# An antibody Fv against an Actinomyces DUF4406 protein

The starting design, an antibody Fv, sits across helices, strands and loops of a DUF4406 domain-containing protein from Actinomyces. All structures and binding effects here are computed, not measured.

Target: MRLYIAGPITGTDDFQAAFSNAAKDLREAGYDVRNPAAISPDAAMEKRRPRDTSWQMWMRVTTAMLATCDGVALLPGWRASRGAMVEADWAEAIGLPVMEIDDWLEERRYA

Starting design: VH: EVQLVESGGGLIQPGGSLRLSCAASGLTLIGFKLSWVRQAPGKGLEWVSVILINGVAFYADSVKGRFTISRDNSKNTLYLQMNSLRAEDTAVYYCARYLFRGVSWGQGTLVTVSS VL: DIQMTQSPSSLSASVGDRVTITCQASQDVSYRLNWYQQKPGKAPKLLIYDADQLATGVPSRFSGSGSGTDFTFTISSLQPEDIATYYCQQLYSYPWTFGQGTRLEIK

This is the structural model for those sequences.
């Protein structure tokens, strides 16, 4: 089962650590994980369209990653993140499970 | 239109068995936590059981060892197998589907356990 | 098991009144608390999830607050159609216990 990690990046100190720690925990629990915070800026710039804002460029790249996933794992503070809200809504609209990190870990703790 | 529909309720003697079904249309049960909640006549809501996405189940102490929650993803259906029924199991039984932003409820099915 | 205690058990209020119902958990349940409305002969309806989030299609006169052990549910201006029994439920640990309910009457 492949999970996409959604959460706040803009304006969040140590967002790389929050995403990496969540990815580590989910992988140790047996999930296949896609971490959008690990996408290199150079790889994202190669996909940028001429009139994209920075946010539009990143949303295109991260949505493409999300589209390959089976569910969404929400970091703490996700409600304050515009991107995470869009990603959660998109996943819900197509019937993918959306849960917080601790709920996904619970699923494997009792397996 | 999105619906959860319970069935399989009825009148049964103490010690009997029933299997409840909760069929979903217009929504999927795959990838969600699902529960049974019951309500005795004139009483409050009582949580009965939950099944996790991975199929692991938890039960209220009052039903452990007698009730089994299960799901059939190919039929988009949740089940509750109720064995060794007692008078205190008399209730309307609801199924519920849990989303990160909501809970969908069925309309309920009545189980009456009486001699 | 975590016990959920609602207060009051019943109340009467007039149309337009502000109504407050409380729910107290015997242990910390974080924000994992839902509020439901149930009318006679009907299934419960979710009003508030995660303590303070308004469910889709629920009128803005309904609200929730609190975290940990003390939770409040408020109707800012009571309407005739709000006659119902209200329940809290914690979803922090199994069993996912309900409060005993609060029966709300008009007048």
């Amino acid at each position: 089962m492949r999970l996409y990690i959604a959460g706040p990046i803009t304006g969040t100190d140590d967002f790389q650590a929050a995403f990496s720690n969540a990815a580590k925990d989910l992988r140790e629990a047996g999930y296949d994980v896609r971490n959008p915070a690990a996408i290199s800026p150079d790889a994202a710039m190669e996909k940028r369209r001429p009139r994209d804002t920075s946010w539009q460029m990143w949303m295109r790249v991260t949505t493409a990653m999300l589209a390959t996933c089976d569910g969404v794992a929400l970091l703490p503070g996700w409600r304050a993140s515009r991107g995470a809200m869009v990603e959660a809504d998109w996943a819900e609209a197509i019937g993918l499970p959306v849960m917080e990190i601790d709920d996904w870990l619970e699923e494997r703790r009792y397996a | 239109e999105v619906q959860l529909v319970e069935s399989g309720g009825g009148l049964i003697q103490p010690g009997g068995s029933l299997r409840l079904s909760c069929a979903a249309s217009g929504l999927t049960l795959i990838g969600f936590k699902l529960s049974w909640v019951r309500q005795a006549p004139g009483k409050g809501l009582e949580w009965v059981s939950v099944i996790l996405i991975n199929g692991v189940a938890f039960y209220a102490d009052s039903v452990k060892g007698r009730f089994t929650i299960s799901r059939d993803n190919s039929k988009n259906t949740l089940y509750l197998q109720m064995n060794s029924l007692r008078a205190e199991d008399t209730a309307v039984y609801y199924c519920a589907r849990y989303l990160f932003r909501g809970v969908s409820w069925g309309q309920g099915t009545l189980v009456t356990v009486s001699s | 098991d975590i016990q959920m205690t609602q207060s009051p058990s019943s109340l009467s209020a007039s149309v337009g009144d502000r109504v407050t119902i409380t729910c107290q958990a015997s242990q910390d349940v974080s924000y994992r608390l839902n509020w439901y409305q149930q009318k006679p002969g009907k299934a419960p309806k979710l009003l508030i999830y995660d303590a303070d989030q308004l469910a889709t299609g629920v009128p803005s006169r309904f609200s929730g607050s609190g975290s940990g052990t003390d939770f409040t549910f408020t109707i800012s201006s009571l309407q005739p159609e709000d006659i119902a029994t209200y329940y809290c439920q914690q979803l922090y640990s199994y069993p996912w216990t309900f409060g005993q309910g609060t029966r709300l009457e008009i007048k």

Binder residues carry H: (heavy) or L: (light), and target residues have no prefix. Numbering is sequential along each chain.

CDR-H3 rests on a hydrophobic patch around Trp78, while CDR-H2 lies along Glu107 and Tyr110. H:Lys33, H:Arg101 and L:Arg32 pair with acidic target residues.

## Mutant 1

What does isoleucine in place of H:Phe100 do? The phenylalanine touches Leu74, Trp78, Ala88, Glu92 and Val98.

Predicted binding is improved, and this becomes the template for further substitutions. Isoleucine keeps all but Ala88 and adds a backbone hydrogen bond to Glu92. Its neighbors gain contacts too, suggesting that a smaller side chain lets the loop settle closer.

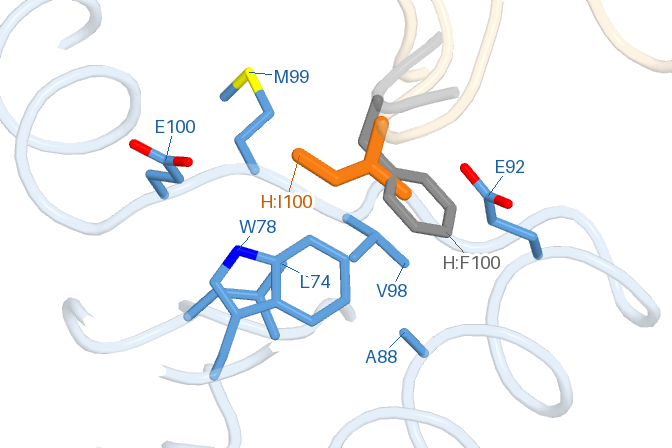
Isoleucine (orange) in place of H:Phe100 (gray), with target residues including Leu74, Trp78 and Glu92 in blue. Here and below, any dashes link polar atoms that lie close in one sampled model; the text follows the consensus of the predictions, so the two can differ.

## Mutant 2

What about isoleucine in place of H:Leu52, leucine for H:Ile100, tryptophan for L:Tyr49 and serine for L:Tyr94? H:Leu52 touches Glu106 and Glu107, H:Ile100 covers the hydrophobic patch, L:Tyr49 has no stable contact, and L:Tyr94 hydrogen-bonds to Glu106.

The calculation strongly disfavors this mutant. Tryptophan reaches Trp78, but hydrogen bonds to Glu92 and Glu106 disappear, as does H:Lys33's salt bridge to Glu106. These losses may add up.

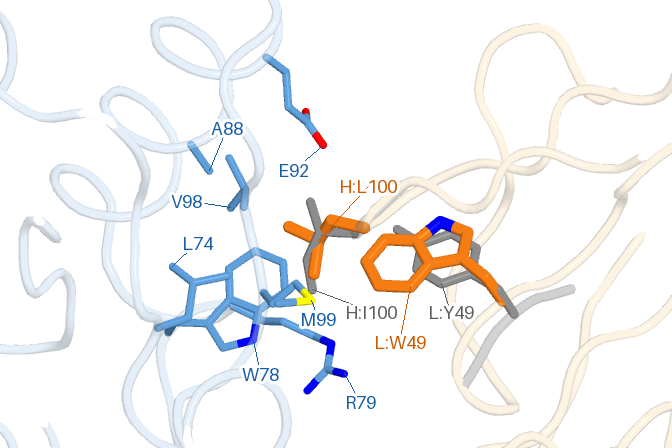
Leucine for H:Ile100 and tryptophan for L:Tyr49, near Trp78 and Arg79.

## Mutant 3

How do asparagine in place of H:Ile30 and tyrosine in place of H:Ile100 fare? The first isoleucine grazes Gly95, and the second occupies the patch.

Predicted binding is reduced. Asparagine finds no lasting partner. Tyrosine covers the patch and hydrogen-bonds to Glu92, but its neighbors lose contacts, perhaps displaced by the ring.

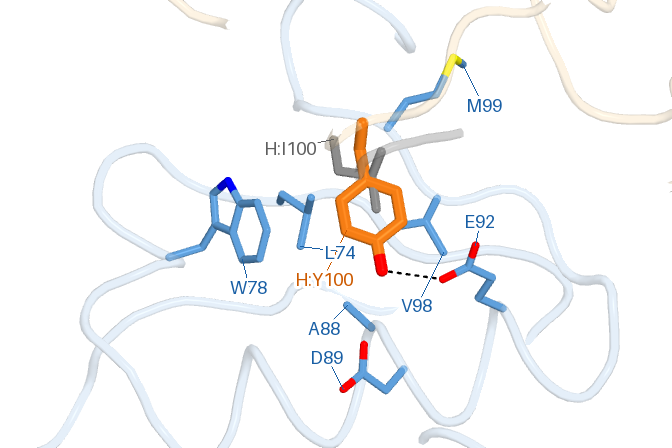
Tyrosine for H:Ile100, near Trp78, Ala88 and Glu92.

## Mutant 4

What follows from glutamine in place of H:Phe32, lysine for H:Ile53, tyrosine for H:Asn54 and methionine for H:Phe58? Respectively, the originals brush Gly95 and Leu96, contact Met99 and Glu107, hydrogen-bond to Glu107, and lean on Tyr110.

The combination is computed to be very unfavorable. No reliable binding arrangement emerges, so contacts cannot explain why.

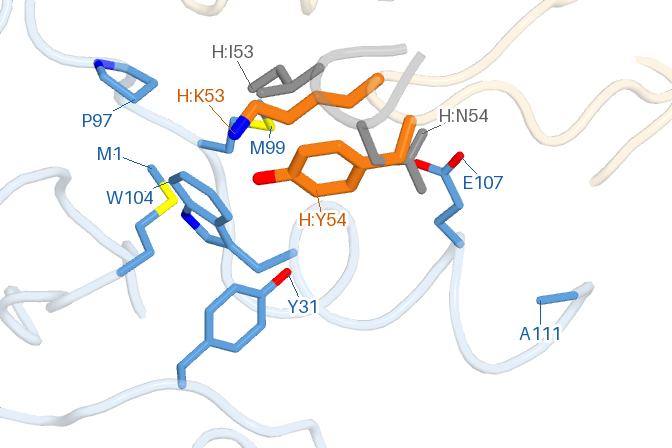
Lysine for H:Ile53 and tyrosine for H:Asn54, with Met99 and Glu107.

## Mutant 5

What happens with phenylalanine in place of H:Leu52 and glycine in place of L:Tyr31? The leucine meets Glu106 and Glu107, and the tyrosine hydrogen-bonds to Glu100.

Predicted binding is sharply reduced. Phenylalanine adds Tyr110, while glycine loses Glu100. Crowding by the ring or a looser light-chain loop could be responsible.

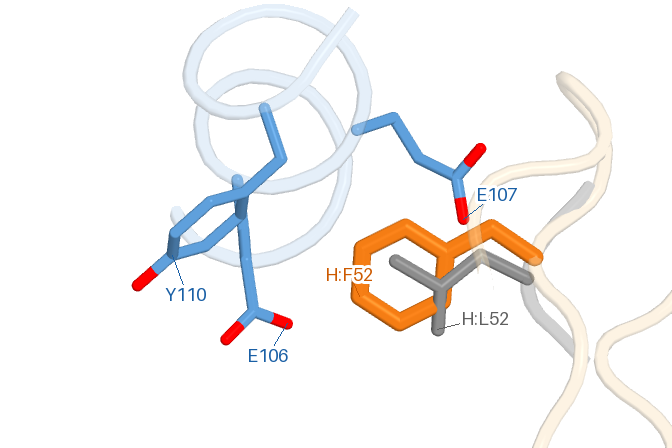
Phenylalanine for H:Leu52, beside Glu106, Glu107 and Tyr110.

## Mutant 6

Does valine in place of H:Ile53 matter? The isoleucine lies against Met99 and Glu107, with its backbone hydrogen-bonded to the latter.

Predicted binding is essentially unchanged, and the template stays. Valine retains these contacts and adds Pro97, so either branched hydrophobic residue seems to fit.

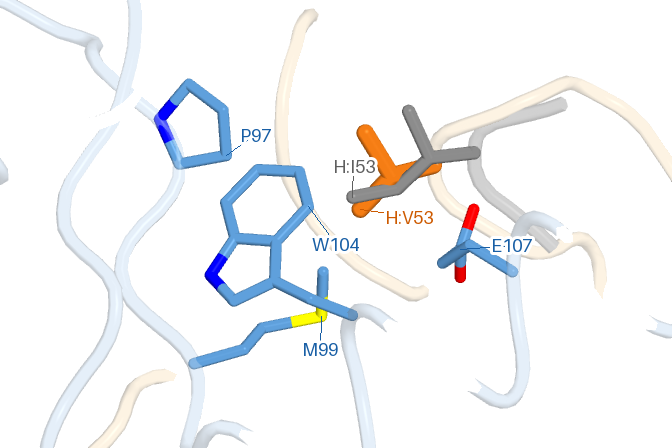
Valine for H:Ile53, among Pro97, Met99 and Glu107.

## Mutant 7

What does aspartate in place of H:Asn54 do? The asparagine hydrogen-bonds to Glu107 through both backbone and side chain.

The calculation disfavors it. Aspartate gains a salt bridge to Arg108 but cannot donate the side-chain hydrogen bond. That loss and repulsion from Glu107 probably outweigh the gain.

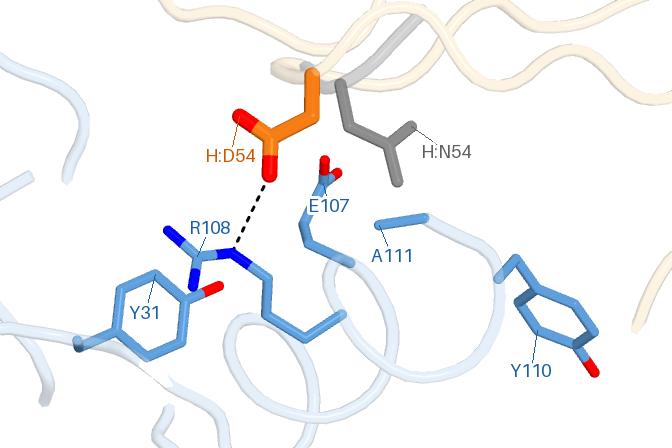
Aspartate for H:Asn54, near Glu107 and Arg108.

## Mutant 8

How about alanine in place of H:Gly31 and arginine in place of H:Lys33? The glycine skims Pro97, and the lysine pairs with Asp103 and Glu106.

The pair is computed to be favorable and becomes the template. Alanine rests on Pro97. Arginine keeps both salt bridges, adds another to Glu107, hydrogen-bonds to Asp103's backbone and touches Met99. Extra reach at either position may help.

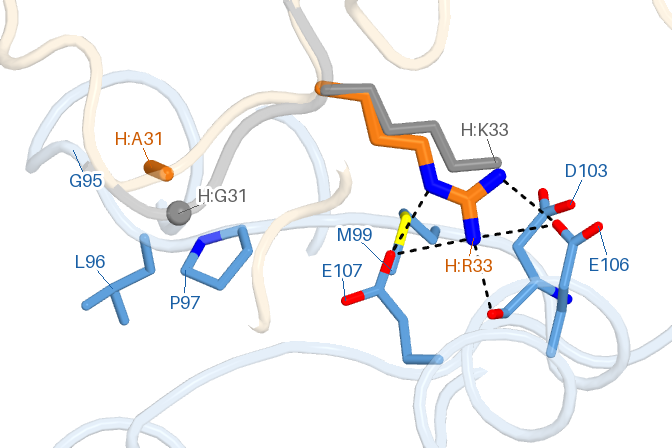
Alanine for H:Gly31 and arginine for H:Lys33, near Pro97, Met99 and Asp103.

## Mutant 9

What comes of leucine in place of H:Ala31, tyrosine for H:Arg33, tryptophan for H:Val56 and methionine for H:Ile100? These positions contact Pro97, the acidic cluster around Asp103, Tyr110 and the hydrophobic patch, respectively.

Predicted binding is greatly reduced, and the antibody cannot be placed reliably. Added bulk and lost charge are possible causes.

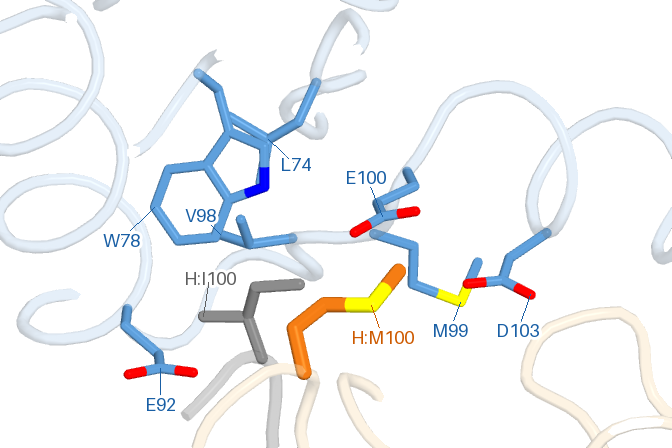
Methionine for H:Ile100, overlaid on the template's pose near Trp78 and Val98.

## Mutant 10

What about lysine in place of H:Arg33, valine for H:Ile53, threonine for H:Asn54 and histidine for H:Arg101? The first three all engage Glu107, while H:Arg101 touches Trp78 and Met85 and pairs with Asp89.

This mutant is strongly disfavored by the calculation. Lysine loses Met99 and Glu107, though valine and threonine still hydrogen-bond to Glu107. Histidine trades the Asp89 salt bridge for a hydrogen bond. Weaker charge pairing may contribute.

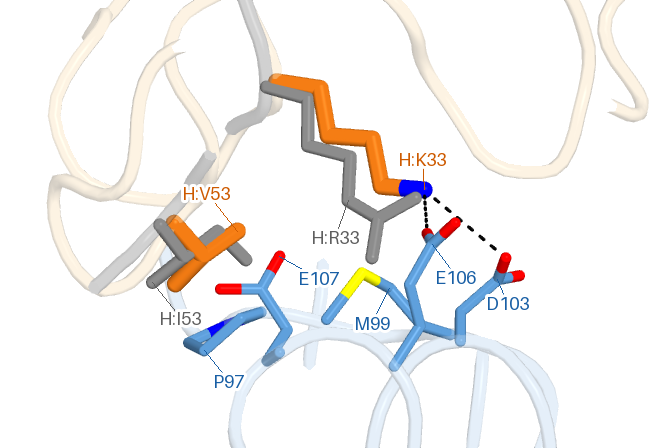
Lysine for H:Arg33 and valine for H:Ile53, near Met99, Asp103 and Glu107.

## Mutant 11

What follows from valine in place of H:Ile53, glycine for H:Ala57, leucine for H:Phe58 and histidine for L:Tyr31? H:Ile53 touches Met99 and Glu107, H:Ala57 lacks a stable contact, H:Phe58 meets Tyr110, and L:Tyr31 hydrogen-bonds to Glu100.

The calculation favors this set, making it the template. Valine adds Pro97 and Trp104, and leucine keeps Tyr110, while glycine and histidine make no lasting contact. H:Arg33 loses its salt bridges to Glu106 and Glu107, but new packing by H:Phe32, H:Leu52 and H:Ile100 may compensate. Valine alone was neutral earlier, and no single substitution can be credited.

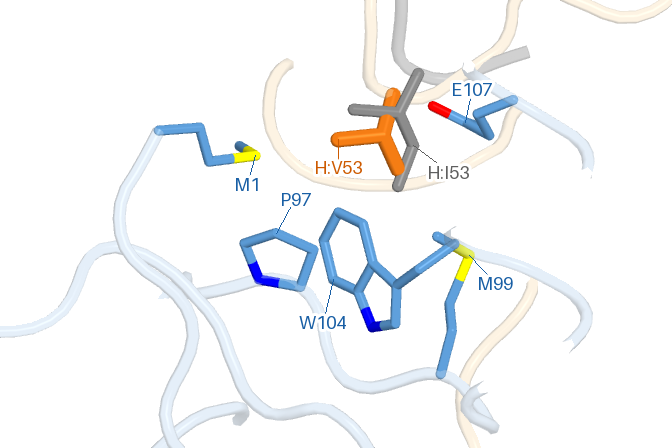
Valine for H:Ile53, with Pro97, Met99 and Trp104.

## Mutant 12

How do leucine in place of H:Phe32, methionine for H:Leu58, arginine for H:Ile100 and alanine for H:Arg101 fare? In order, the originals contact Gly95 and Leu96, Tyr110, the hydrophobic patch, and Trp78 and Asp89.

Predicted binding is much reduced. Methionine keeps Tyr110, but leucine disengages and alanine only brushes Glu92. The new arginine pairs with Asp89 and Glu92, yet burying its charge against the patch may be costly.

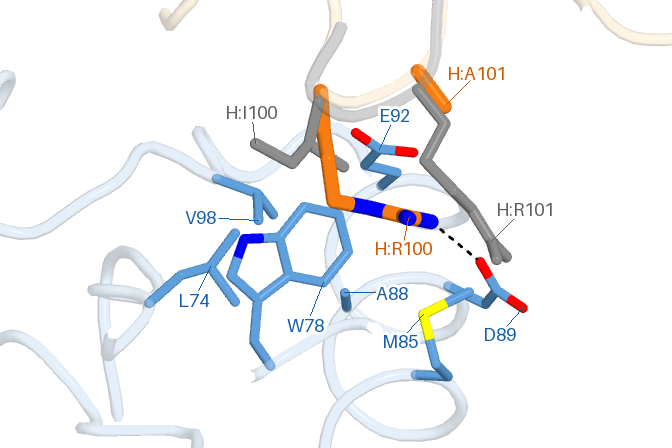
Arginine for H:Ile100 and alanine for H:Arg101, near Trp78, Asp89 and Glu92.

## Mutant 13

What happens with asparagine in place of H:Val53 and leucine in place of L:Tyr94? The valine nestles among Pro97, Met99, Trp104 and Glu107, and the tyrosine now touches Tyr110.

The change is computed to be unfavorable. Leucine retains Tyr110, but asparagine loses Met99 and Trp104, suggesting that a polar amide suits this nonpolar surface poorly.

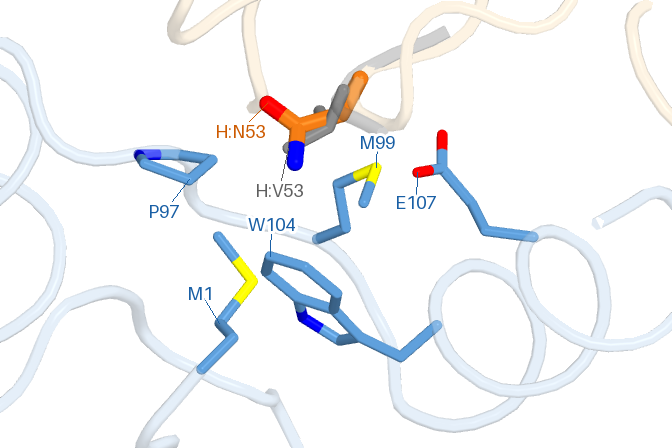
Asparagine for H:Val53, with Pro97, Met99 and Trp104.

## Mutant 14

Does glycine in place of H:Leu99 matter? The leucine rests against Glu92.

The calculation is about neutral, so the template stands. That contact disappears, and H:Ile100's backbone hydrogen bond moves from Glu92 to Arg79, possibly compensating.

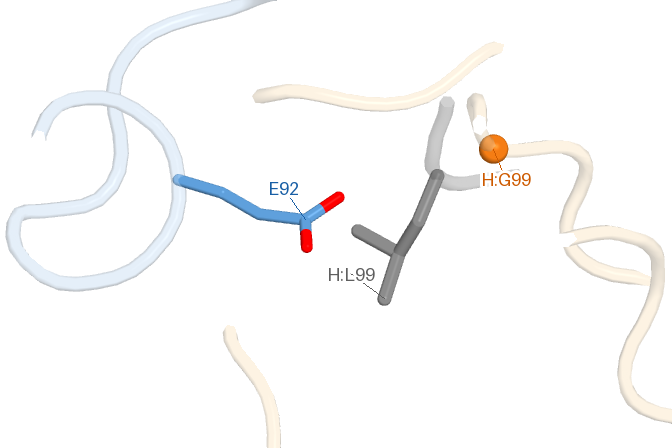
Glycine for H:Leu99, beside Glu92.

## Mutant 15

How about tyrosine in place of H:Arg33 and methionine in place of H:Val56? The arginine touches Met99 and pairs with Asp103, and the valine meets Tyr110.

The calculation strongly disfavors the pair. Both retain their packing, and methionine adds Ala111, leaving the lost Asp103 salt bridge as the likeliest cause.

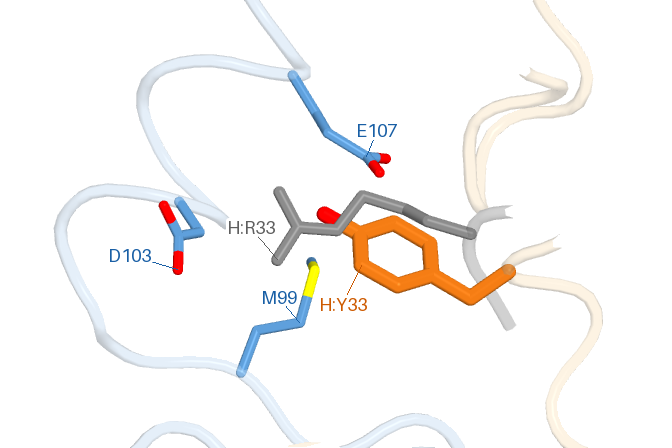
Tyrosine for H:Arg33, near Met99 and Asp103.

## Mutant 16

What does arginine in place of H:Phe32 do? The ring lies on Gly95 and Leu96.

Predicted binding is about the same, and phenylalanine stays. Arginine hydrogen-bonds to the backbones of Glu92, Gly95 and Leu96, apparently an even trade for the ring's packing.

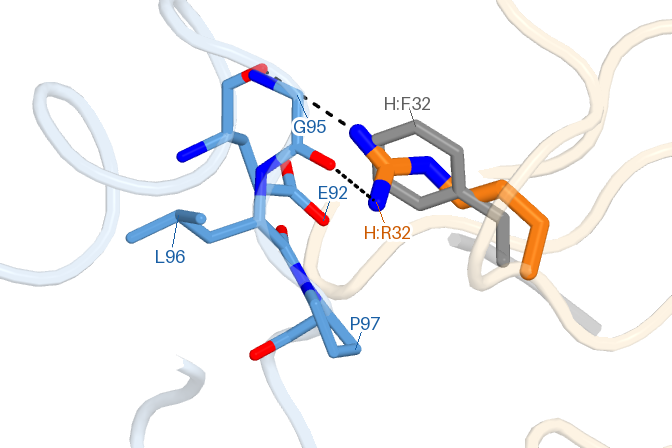
Arginine for H:Phe32, near Glu92, Gly95 and Leu96.

## Mutant 17

What comes of aspartate in place of H:Asn54 and threonine in place of H:Ile100? The asparagine hydrogen-bonds to Glu107, and the isoleucine covers the hydrophobic patch.

Together they are computed to be highly unfavorable. Aspartate again brings negative charge near Glu107. Threonine hydrogen-bonds to Val98's backbone but packs only against Trp78, probably adding to the penalty.

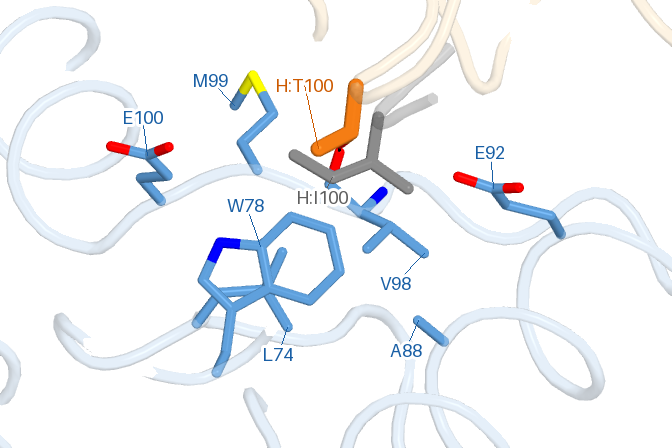
Threonine for H:Ile100, with Leu74, Trp78 and Val98.

## What this target wants

Mutant 11, which carries forward the substitutions of mutants 1 and 8, is the best design, with predicted binding greatly improved over the start.

Final design: VH: EVQLVESGGGLIQPGGSLRLSCAASGLTLIAFRLSWVRQAPGKGLEWVSVILVNGVGLYADSVKGRFTISRDNSKNTLYLQMNSLRAEDTAVYYCARYLIRGVSWGQGTLVTVSS VL: DIQMTQSPSSLSASVGDRVTITCQASQDVSHRLNWYQQKPGKAPKLLIYDADQLATGVPSRFSGSGSGTDFTFTISSLQPEDIATYYCQQLYSYPWTFGQGTRLEIK

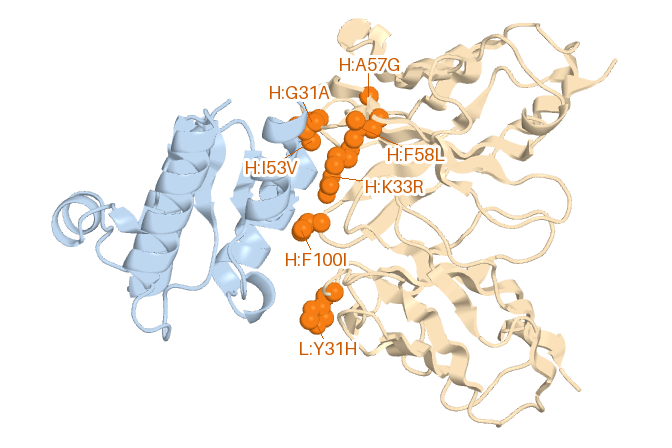
The final complex, with the target pale blue, the binder pale orange and side chains changed from the start as orange spheres.

The predictions favor compact hydrophobic side chains at two sites: H:Ile100 against Leu74, Trp78 and Val98, and valine or isoleucine at H:53 against Met99. H:Leu52, H:Val56 and H:Leu58 surround Tyr110, while H:32 and H:99 tolerate some change.

For the acidic surface, they favor H:Arg33 facing Asp103, H:Arg101 facing Asp89, and the neutral hydrogen-bond donor H:Asn54 beside Glu107.

They disfavor negative charge at H:54. With less certainty, since the evidence comes largely from combined substitutions, they also disfavor aromatic or polar residues at H:100, polar residues at H:53, and losing positive charge at H:33 or H:101.